Client: The target is a DUF1292 domain-containing protein from Lachnospiraceae, possibly just one domain of it: MRVLLKNFETGDFYVKEAYEVSYGIVDVDTEQRAVVFELSDGTGDFGIKGLSPEEGNELVRKVAIQGYIDLTHYEDVYFEPYFDEDEE

The starting binder is an 89-residue minibinder: SINLELLIKFVKEVVEVISKMPPGEPPTGLIFKNEGKTVKVLLIPREEGTPPVLIYAIEEPFSEEEKRRIREALEELGKEINIKIIEIQ

In silico complex, binder last:
């Protein structure tokens, strides 16, 4: 699955390749809701927080069906690397 | 320790959203992260005349006791809301 993103500091568009997309709870203490993309290169997760169940499930299904998504209108895309957390 | 109450509440919430959709909608992938531990769920919406199906996988690194508790909670949920529950690897 290909995800088109925008760096809002530079205005540059970029693409990430994900092998899986889900809607869920990513922090049980805050009950944080998010759509989560798992990177195909195994370096981490990225996603969009704060989506309702309706919004999140619609996004997940759309990506799963069409194999790509344009997220260039989301400014608050987070990235969670696997390895940097292990080094600390 | 896994927050089973939040997991069950979350699955119920999503099942309710999906049940309002027309029959024949595509499956929905769900993720539940609890302190670095992950449960993945696939919800298959109902076909005409059949209940929805929940397929789940318990990922690393849950203890055997935690896995047993998750299985029991999801099986009880399936009985409560009349959906079929299937575990996969």
């Amino acid at each position: 699955m290909r995800v088109l993103l925008k760096n809002f500091e530079t205005g540059d568009f970029y693409v990430k390749e994900a092998y899986e997309v889900s809607y869920g709870i990513v922090d049980v203490d805050t009950e944080q809701r998010a759509v989560v993309f798992e990177l195909s290169d195994g370096t981490g997760d990225f996603g969009i927080k704060g989506l309702s169940p309706e919004e999140g499930n619609e996004l997940v299904r759309k990506v799963a069906i069409q194999g790509y998504i344009d997220l260039t209108h989301y400014e608050d895309v987070y990235f969670e690397p696997y390895f940097d957390e292990d080094e600390e | 320790s896994i927050n089973l109450e939040l997991l069950i509440k979350f699955v119920k919430e999503v099942v309710e959203v999906i049940s309002k959709m027309p029959p024949g909608e595509p499956p929905t992938g769900l993720i539940f992260k609890n302190e670095g531990k992950t449960v993945k769920v696939l919800l298959i919406p109902r076909e005409e005349g059949t209940p929805p199906v929940l397929i789940y996988a318990i990922e690393e690194p849950f203890s055997e006791e935690e896995k047993r508790r998750i299985r029991e909670a999801l099986e009880e949920l399936g009985k409560e809301i009349n959906i079929k529950i299937i575990e996969i690897q």

Where do they meet?

Consultant: The binder's first strand pairs with the target's strand at Tyr23 and Ile25. Its first helix lies across those residues and reaches Glu31, Arg33 and Pro53, while a binder loop meets the target's helix at Arg61 and Ile65. Every structure and effect on binding here comes from computation, not experiment. Each trial is compared with the reference, the best design so far.

Client: Is V17I likely to hurt the interaction?

Consultant: No, predicted binding stays about the same. On the binder's first helix, Val17 rests against the target's Glu54, whereas the larger Ile17 rests against Pro53. Elsewhere, a salt bridge to the target's Glu80 appears and one to Glu31 disappears. The changes may cancel, and the starting design remains the reference.

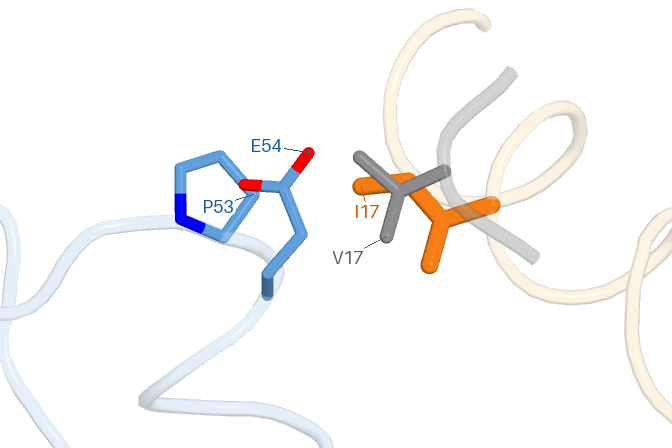
V17I beside the target's Pro53 and Glu54, with the old side chain gray, the new one orange and target residues blue. Only one of the repeated predictions is pictured each time, with dashes for its possible hydrogen bonds; a bond that most other predictions lack is treated as absent in the text.

Client: Could I31N boost binding?

Consultant: No, it is predicted to reduce binding sharply. Ile31, in the binder's first strand, makes backbone hydrogen bonds with the target's Tyr23 and Ile25, and its side chain covers Ser22 and Val36. With Asn, no reliable complex emerges. A polar amide probably suits this partly hydrophobic spot poorly.

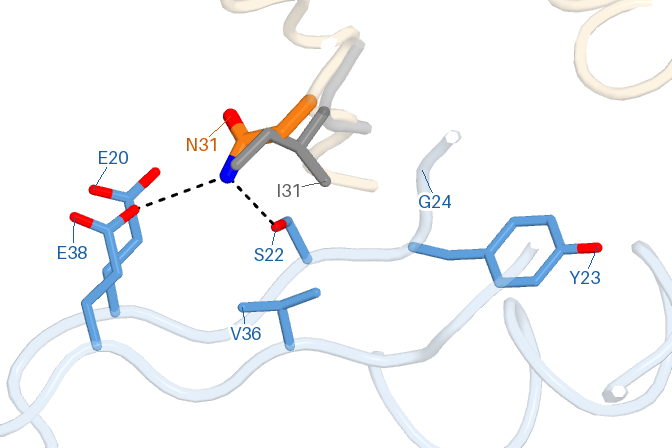
I31N with the target's Ser22, Tyr23 and Val36.

Client: Verdict on P26W+K33N?

Consultant: Strongly detrimental, by prediction. The binder's loop residue Pro26 touches the target's Arg61 and Ile65, and its strand residue Lys33 forms a salt bridge with Asp45. The variant cannot be placed with confidence. Either the bulky Trp or the lost charge could be responsible.

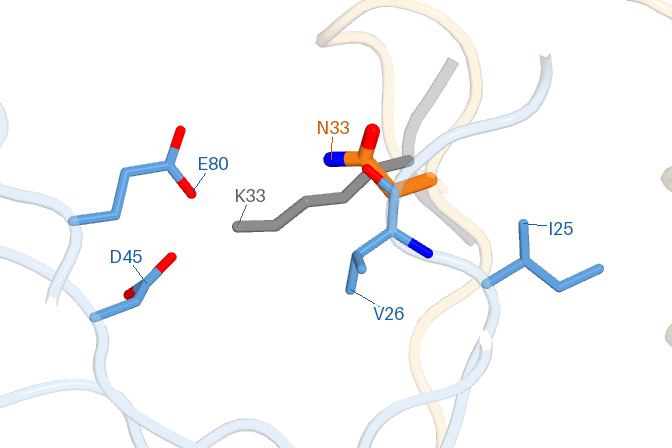
K33N laid onto the earlier design's pose, near the target's Val26, Asp45 and Glu80.

Client: Would E25D+I31R hurt the interaction?

Consultant: Yes, it is expected to, and the binding mode becomes uncertain. The binder's Glu25, in the loop, only grazes the target's Arg61. I suspect the charged Arg replacing Ile31 beside the target's Val36, but the pair doesn't isolate it.

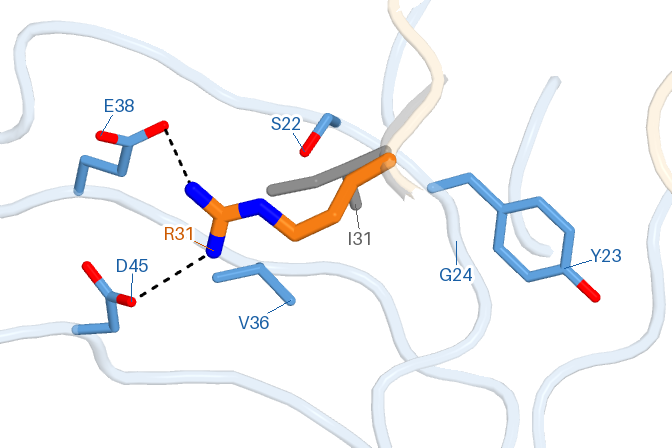
I31R with the target's Ser22, Val36 and Glu38.

Client: Could L30R strengthen binding?

Consultant: No, a large loss is predicted. Leu30, in the binder's pairing strand, lies against the target's Tyr23 ring. Arg yields no trustworthy pose, perhaps because its charge would be partly buried there.

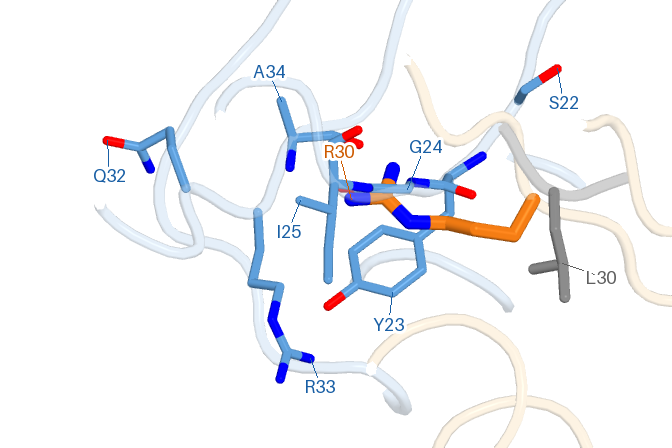
L30R laid onto the earlier design's pose, near the target's Tyr23 and Arg33.

Client: Verdict on K33D?

Consultant: Predicted to be very detrimental. The binder's Lys33 hydrogen-bonds through its backbone to the target's Ile25, touches Val26 and pairs with Asp45. Asp gives no dependable pose, plausibly because attraction to that acidic patch turns into repulsion.

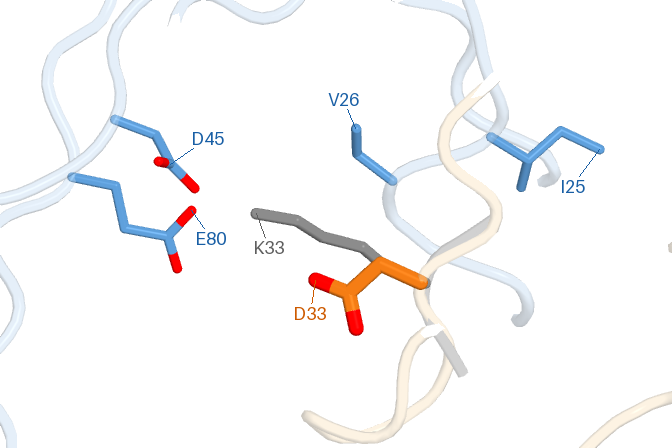
K33D laid onto the earlier design's pose, near the target's Asp45 and Glu80.

Client: Is N34Q likely to weaken the interaction?

Consultant: No, it is actually predicted to help. Late in the binder's first strand, Asn34 and Gln34 both touch the target's Val28. The longer side chain may fit more comfortably, but the contacts don't explain the gain, and a couple elsewhere even drop out. N34Q joins the reference.

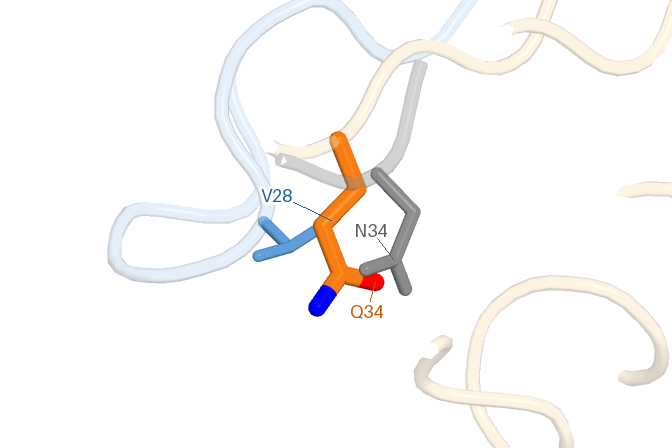
N34Q beside the target's Val28.

Client: Could L6R boost affinity?

Consultant: No, computed affinity drops severely. Leu6, on the binder's first helix, sits against the target's Val28 and Glu31. Although Arg could in principle pair with Glu31, no convincing complex forms. Hydrophobic cover for Val28 seems to matter more.

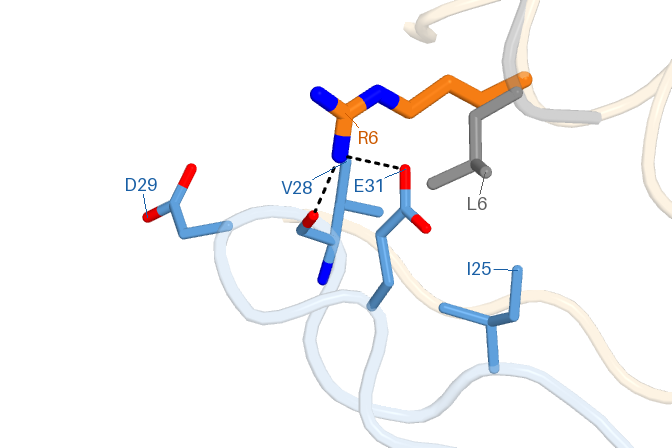
L6R with the target's Ile25, Val28, Asp29 and Glu31.

Client: Verdict on V14N?

Consultant: Beneficial, as modelled. On the binder's first helix, Val14 touches the target's Tyr23. Asn14 keeps that contact and adds a hydrogen bond to Asn57, so the polar group has a partner. Binder residues Val17, Met21 and Pro26 also gain contacts along the target's helix, suggesting a closer fit. V14N is carried forward.

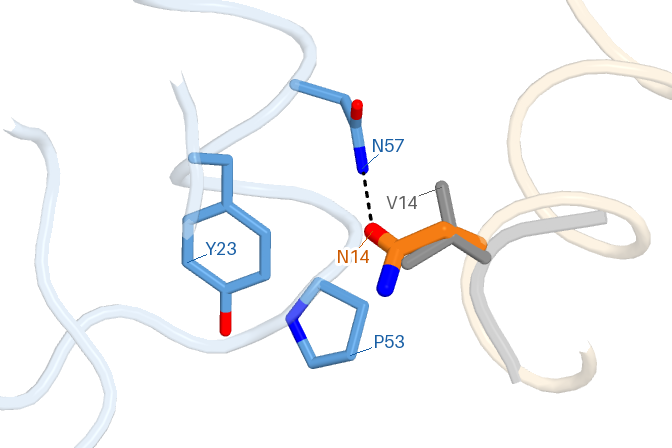
V14N with the target's Tyr23, Pro53 and Asn57.

Client: Would K33Q hurt binding?

Consultant: Yes, the prediction is that it does. In the current reference, the binder's Lys33 forms salt bridges with the target's Asp45 and Glu80. Gln33 keeps the backbone bond to Ile25 and touches Val26, but loses the bridges. With a neutral residue costing less than Asp did, charge looks like the explanation.

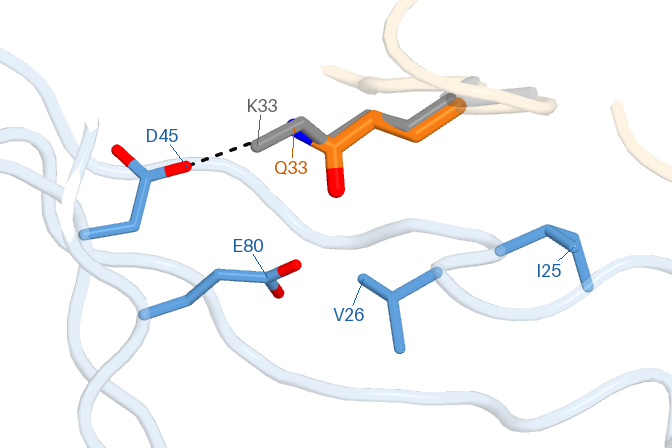
K33Q with the target's Ile25, Val26, Asp45 and Glu80.

Client: Could I31L improve binding?

Consultant: No, binding is expected to stay level. The binder's Leu31 retains the backbone bonds to the target's Tyr23 and Ile25 but gives up the packing on Ser22 and Val36. Set beside Asn, this suggests that hydrophobic character matters more than exact fit. The reference keeps Ile.

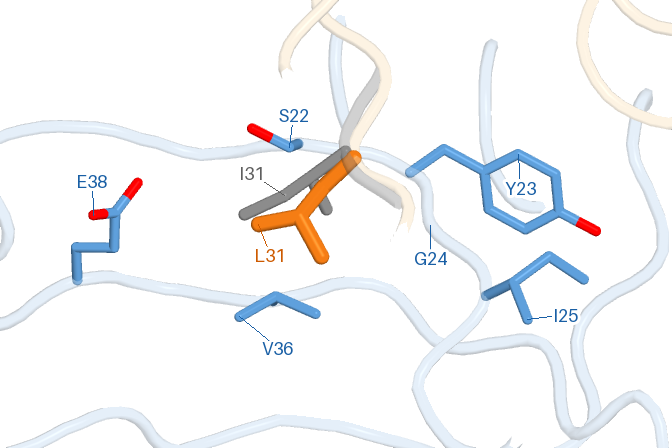
I31L with the target's Ser22, Tyr23, Ile25 and Val36.

Client: Verdict on P26D+T28F?

Consultant: Neutral, by prediction. The binder's Pro26 leans on the target's Ala64 and Ile65, whereas Asp26 merely brushes Ile65. In the first strand, Thr28 touches the target's Asn57, and Phe28 reaches Arg61 as well. One edit may offset the other, and neither is kept.

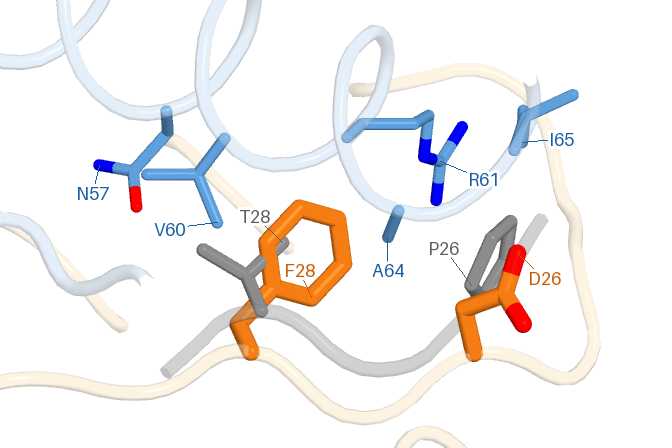
P26D+T28F with the target's Asn57, Arg61, Ala64 and Ile65.

Client: Is F10T+L30M likely to harm the interaction?

Consultant: Yes, a steep drop is expected, with no reliable pose. Phe10, on the binder's first helix, spans the target's Tyr23, Gly24 and Ile25, and the binder's Leu30 also meets Tyr23. Losing the ring seems more disruptive than swapping Leu for Met, though this trial can't separate them.

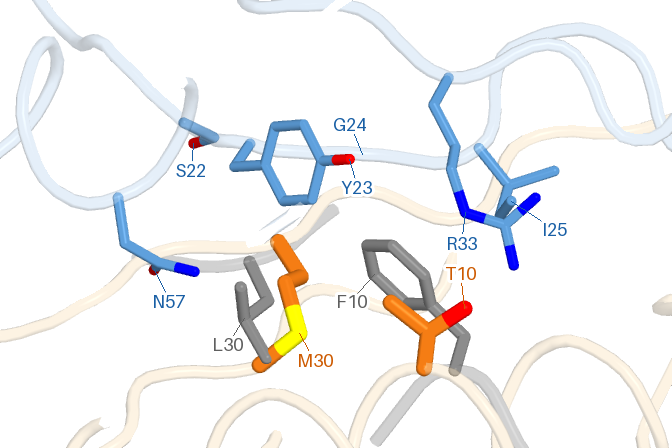
F10T+L30M laid onto the earlier design's pose, near the target's Tyr23, Gly24 and Ile25.

Client: Could F10W boost binding?

Consultant: No, it is predicted to weaken binding greatly. The target's Gly24 has no side chain, leaving room for the binder's Phe10 between Tyr23 and Ile25. Trp is also aromatic, yet gives no credible pose, so it may be too large for that space.

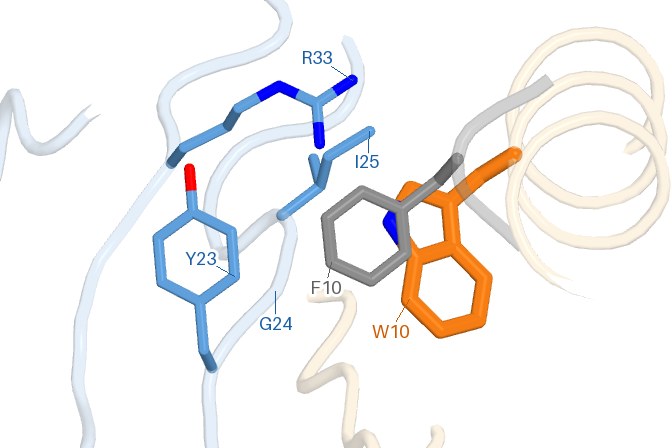
F10W with the target's Tyr23, Gly24, Ile25 and Arg33.

Client: Verdict on F10V?

Consultant: Strongly detrimental in the model. The binder's Val10 still touches the target's Ile25 but no longer reaches Tyr23 or Gly24, and new contact between the binder's Leu6 and Ile25 doesn't compensate. With smaller and larger residues both faring badly, Phe appears to be a close match.

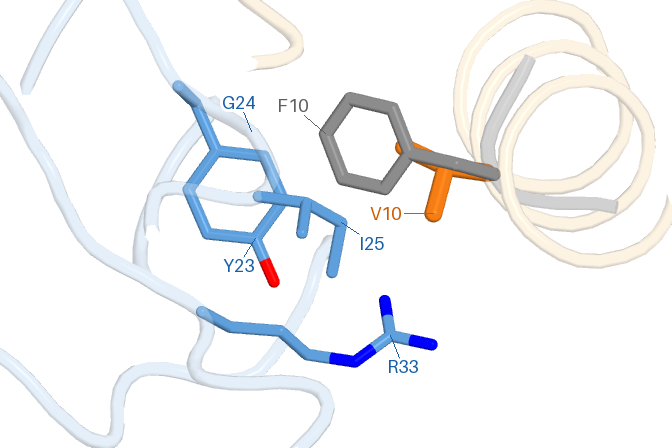
F10V with the target's Tyr23, Gly24, Ile25 and Arg33.

Client: Would E13K damage the interaction?

Consultant: Yes, predicted binding falls sharply. Glu13, on the binder's first helix, forms a salt bridge with the target's Arg33. Lys leaves the pose unresolved, presumably because it replaces that bridge with facing positive charges.

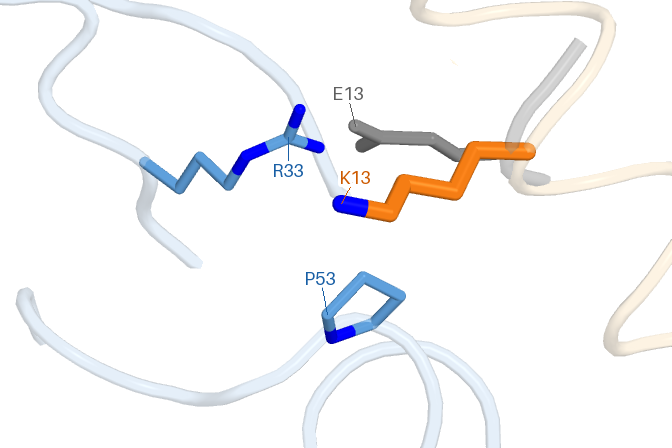
E13K with the target's Arg33 and Pro53.

Client: Could L30Y+K40R raise affinity?

Consultant: Yes, modelled affinity rises. Like Leu30, the binder's Tyr30 lies against the target's Tyr23, but it also touches Asn57 and hydrogen-bonds to it. On the binder's second strand, Lys40 pairs with the target's Glu20 and Glu38, while Arg40 pairs only with Glu38. The new bond is a plausible source of the gain, but neither edit is tested alone. Both enter the reference.

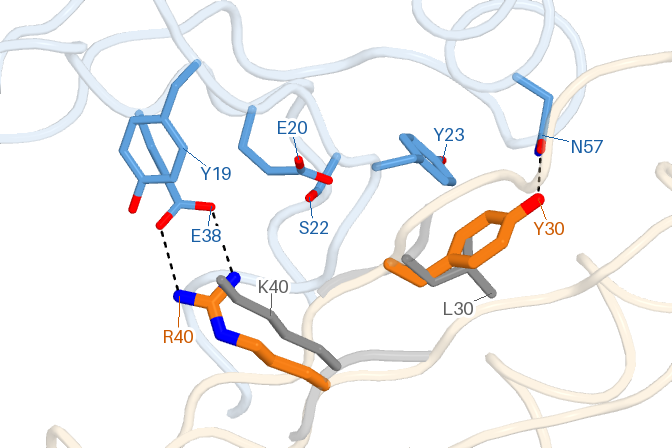
L30Y+K40R with the target's Glu20, Tyr23, Glu38 and Asn57.

Client: Verdict on G29N?

Consultant: Computed to be neutral. In the binder's first strand, Gly29 makes a backbone hydrogen bond with the target's Tyr23. Asn29 preserves it, touches Glu20 and Ser22, and hydrogen-bonds to Glu20. Why those additions bring no gain is unclear, and Gly stays.

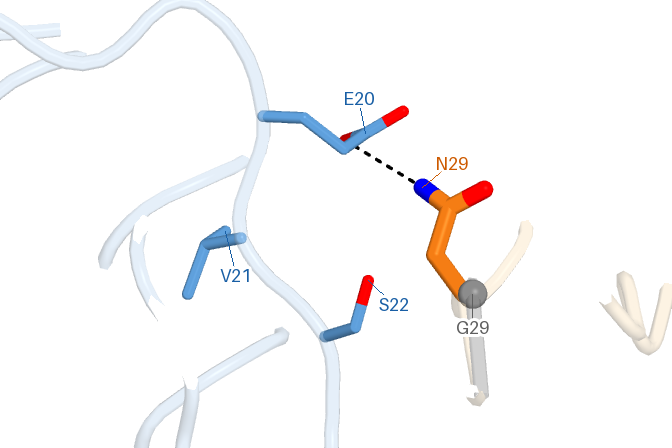
G29N with the target's Glu20, Val21 and Ser22.

Client: Which design is best overall?

Consultant: The one carrying V14N+L30Y+N34Q+K40R, with a confidently modelled interface and far better predicted binding than the start: SINLELLIKFVKENVEVISKMPPGEPPTGYIFKQEGKTVRVLLIPREEGTPPVLIYAIEEPFSEEEKRRIREALEELGKEINIKIIEIQ

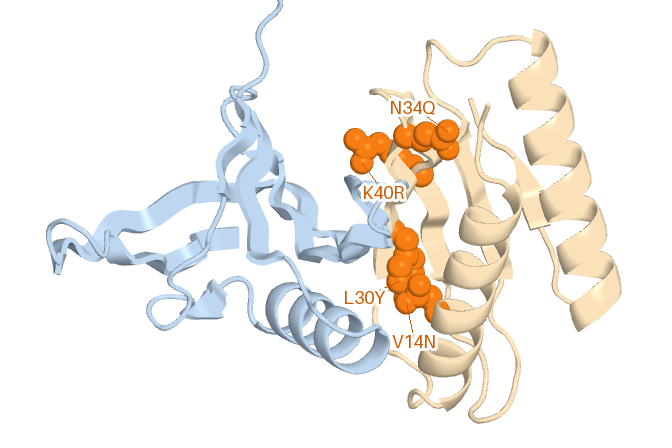
The final complex, with the target pale blue, the binder pale orange and side chains that differ from the start as orange spheres.

Client: What does this target want from a binder?

Consultant: The predictions favor a strand whose backbone, at binder positions 29, 31 and 33, pairs with the target's Tyr23 and Ile25, with hydrophobic side chains around it. On the binder, that means Phe10 over the target's Gly24, Leu6 against Val28, and Ile or Leu at position 31.

They also favor complementary charges, with the binder's Glu13 facing Arg33 and its Lys33 facing Asp45 and Glu80. Hydrogen bonds to the target's Asn57 accompany gains, through the binder's Asn14 and through Tyr30, the latter seen only together with Arg40. Gln is preferred to Asn at binder position 34, while positions 17 and 29, and 26 and 28 changed together, tolerate the edits tried.

In the binder, the predictions argue against resizing Phe10, putting Arg at 6 or 30, making 31 polar, reversing the charge at 13, and removing or reversing it at 33.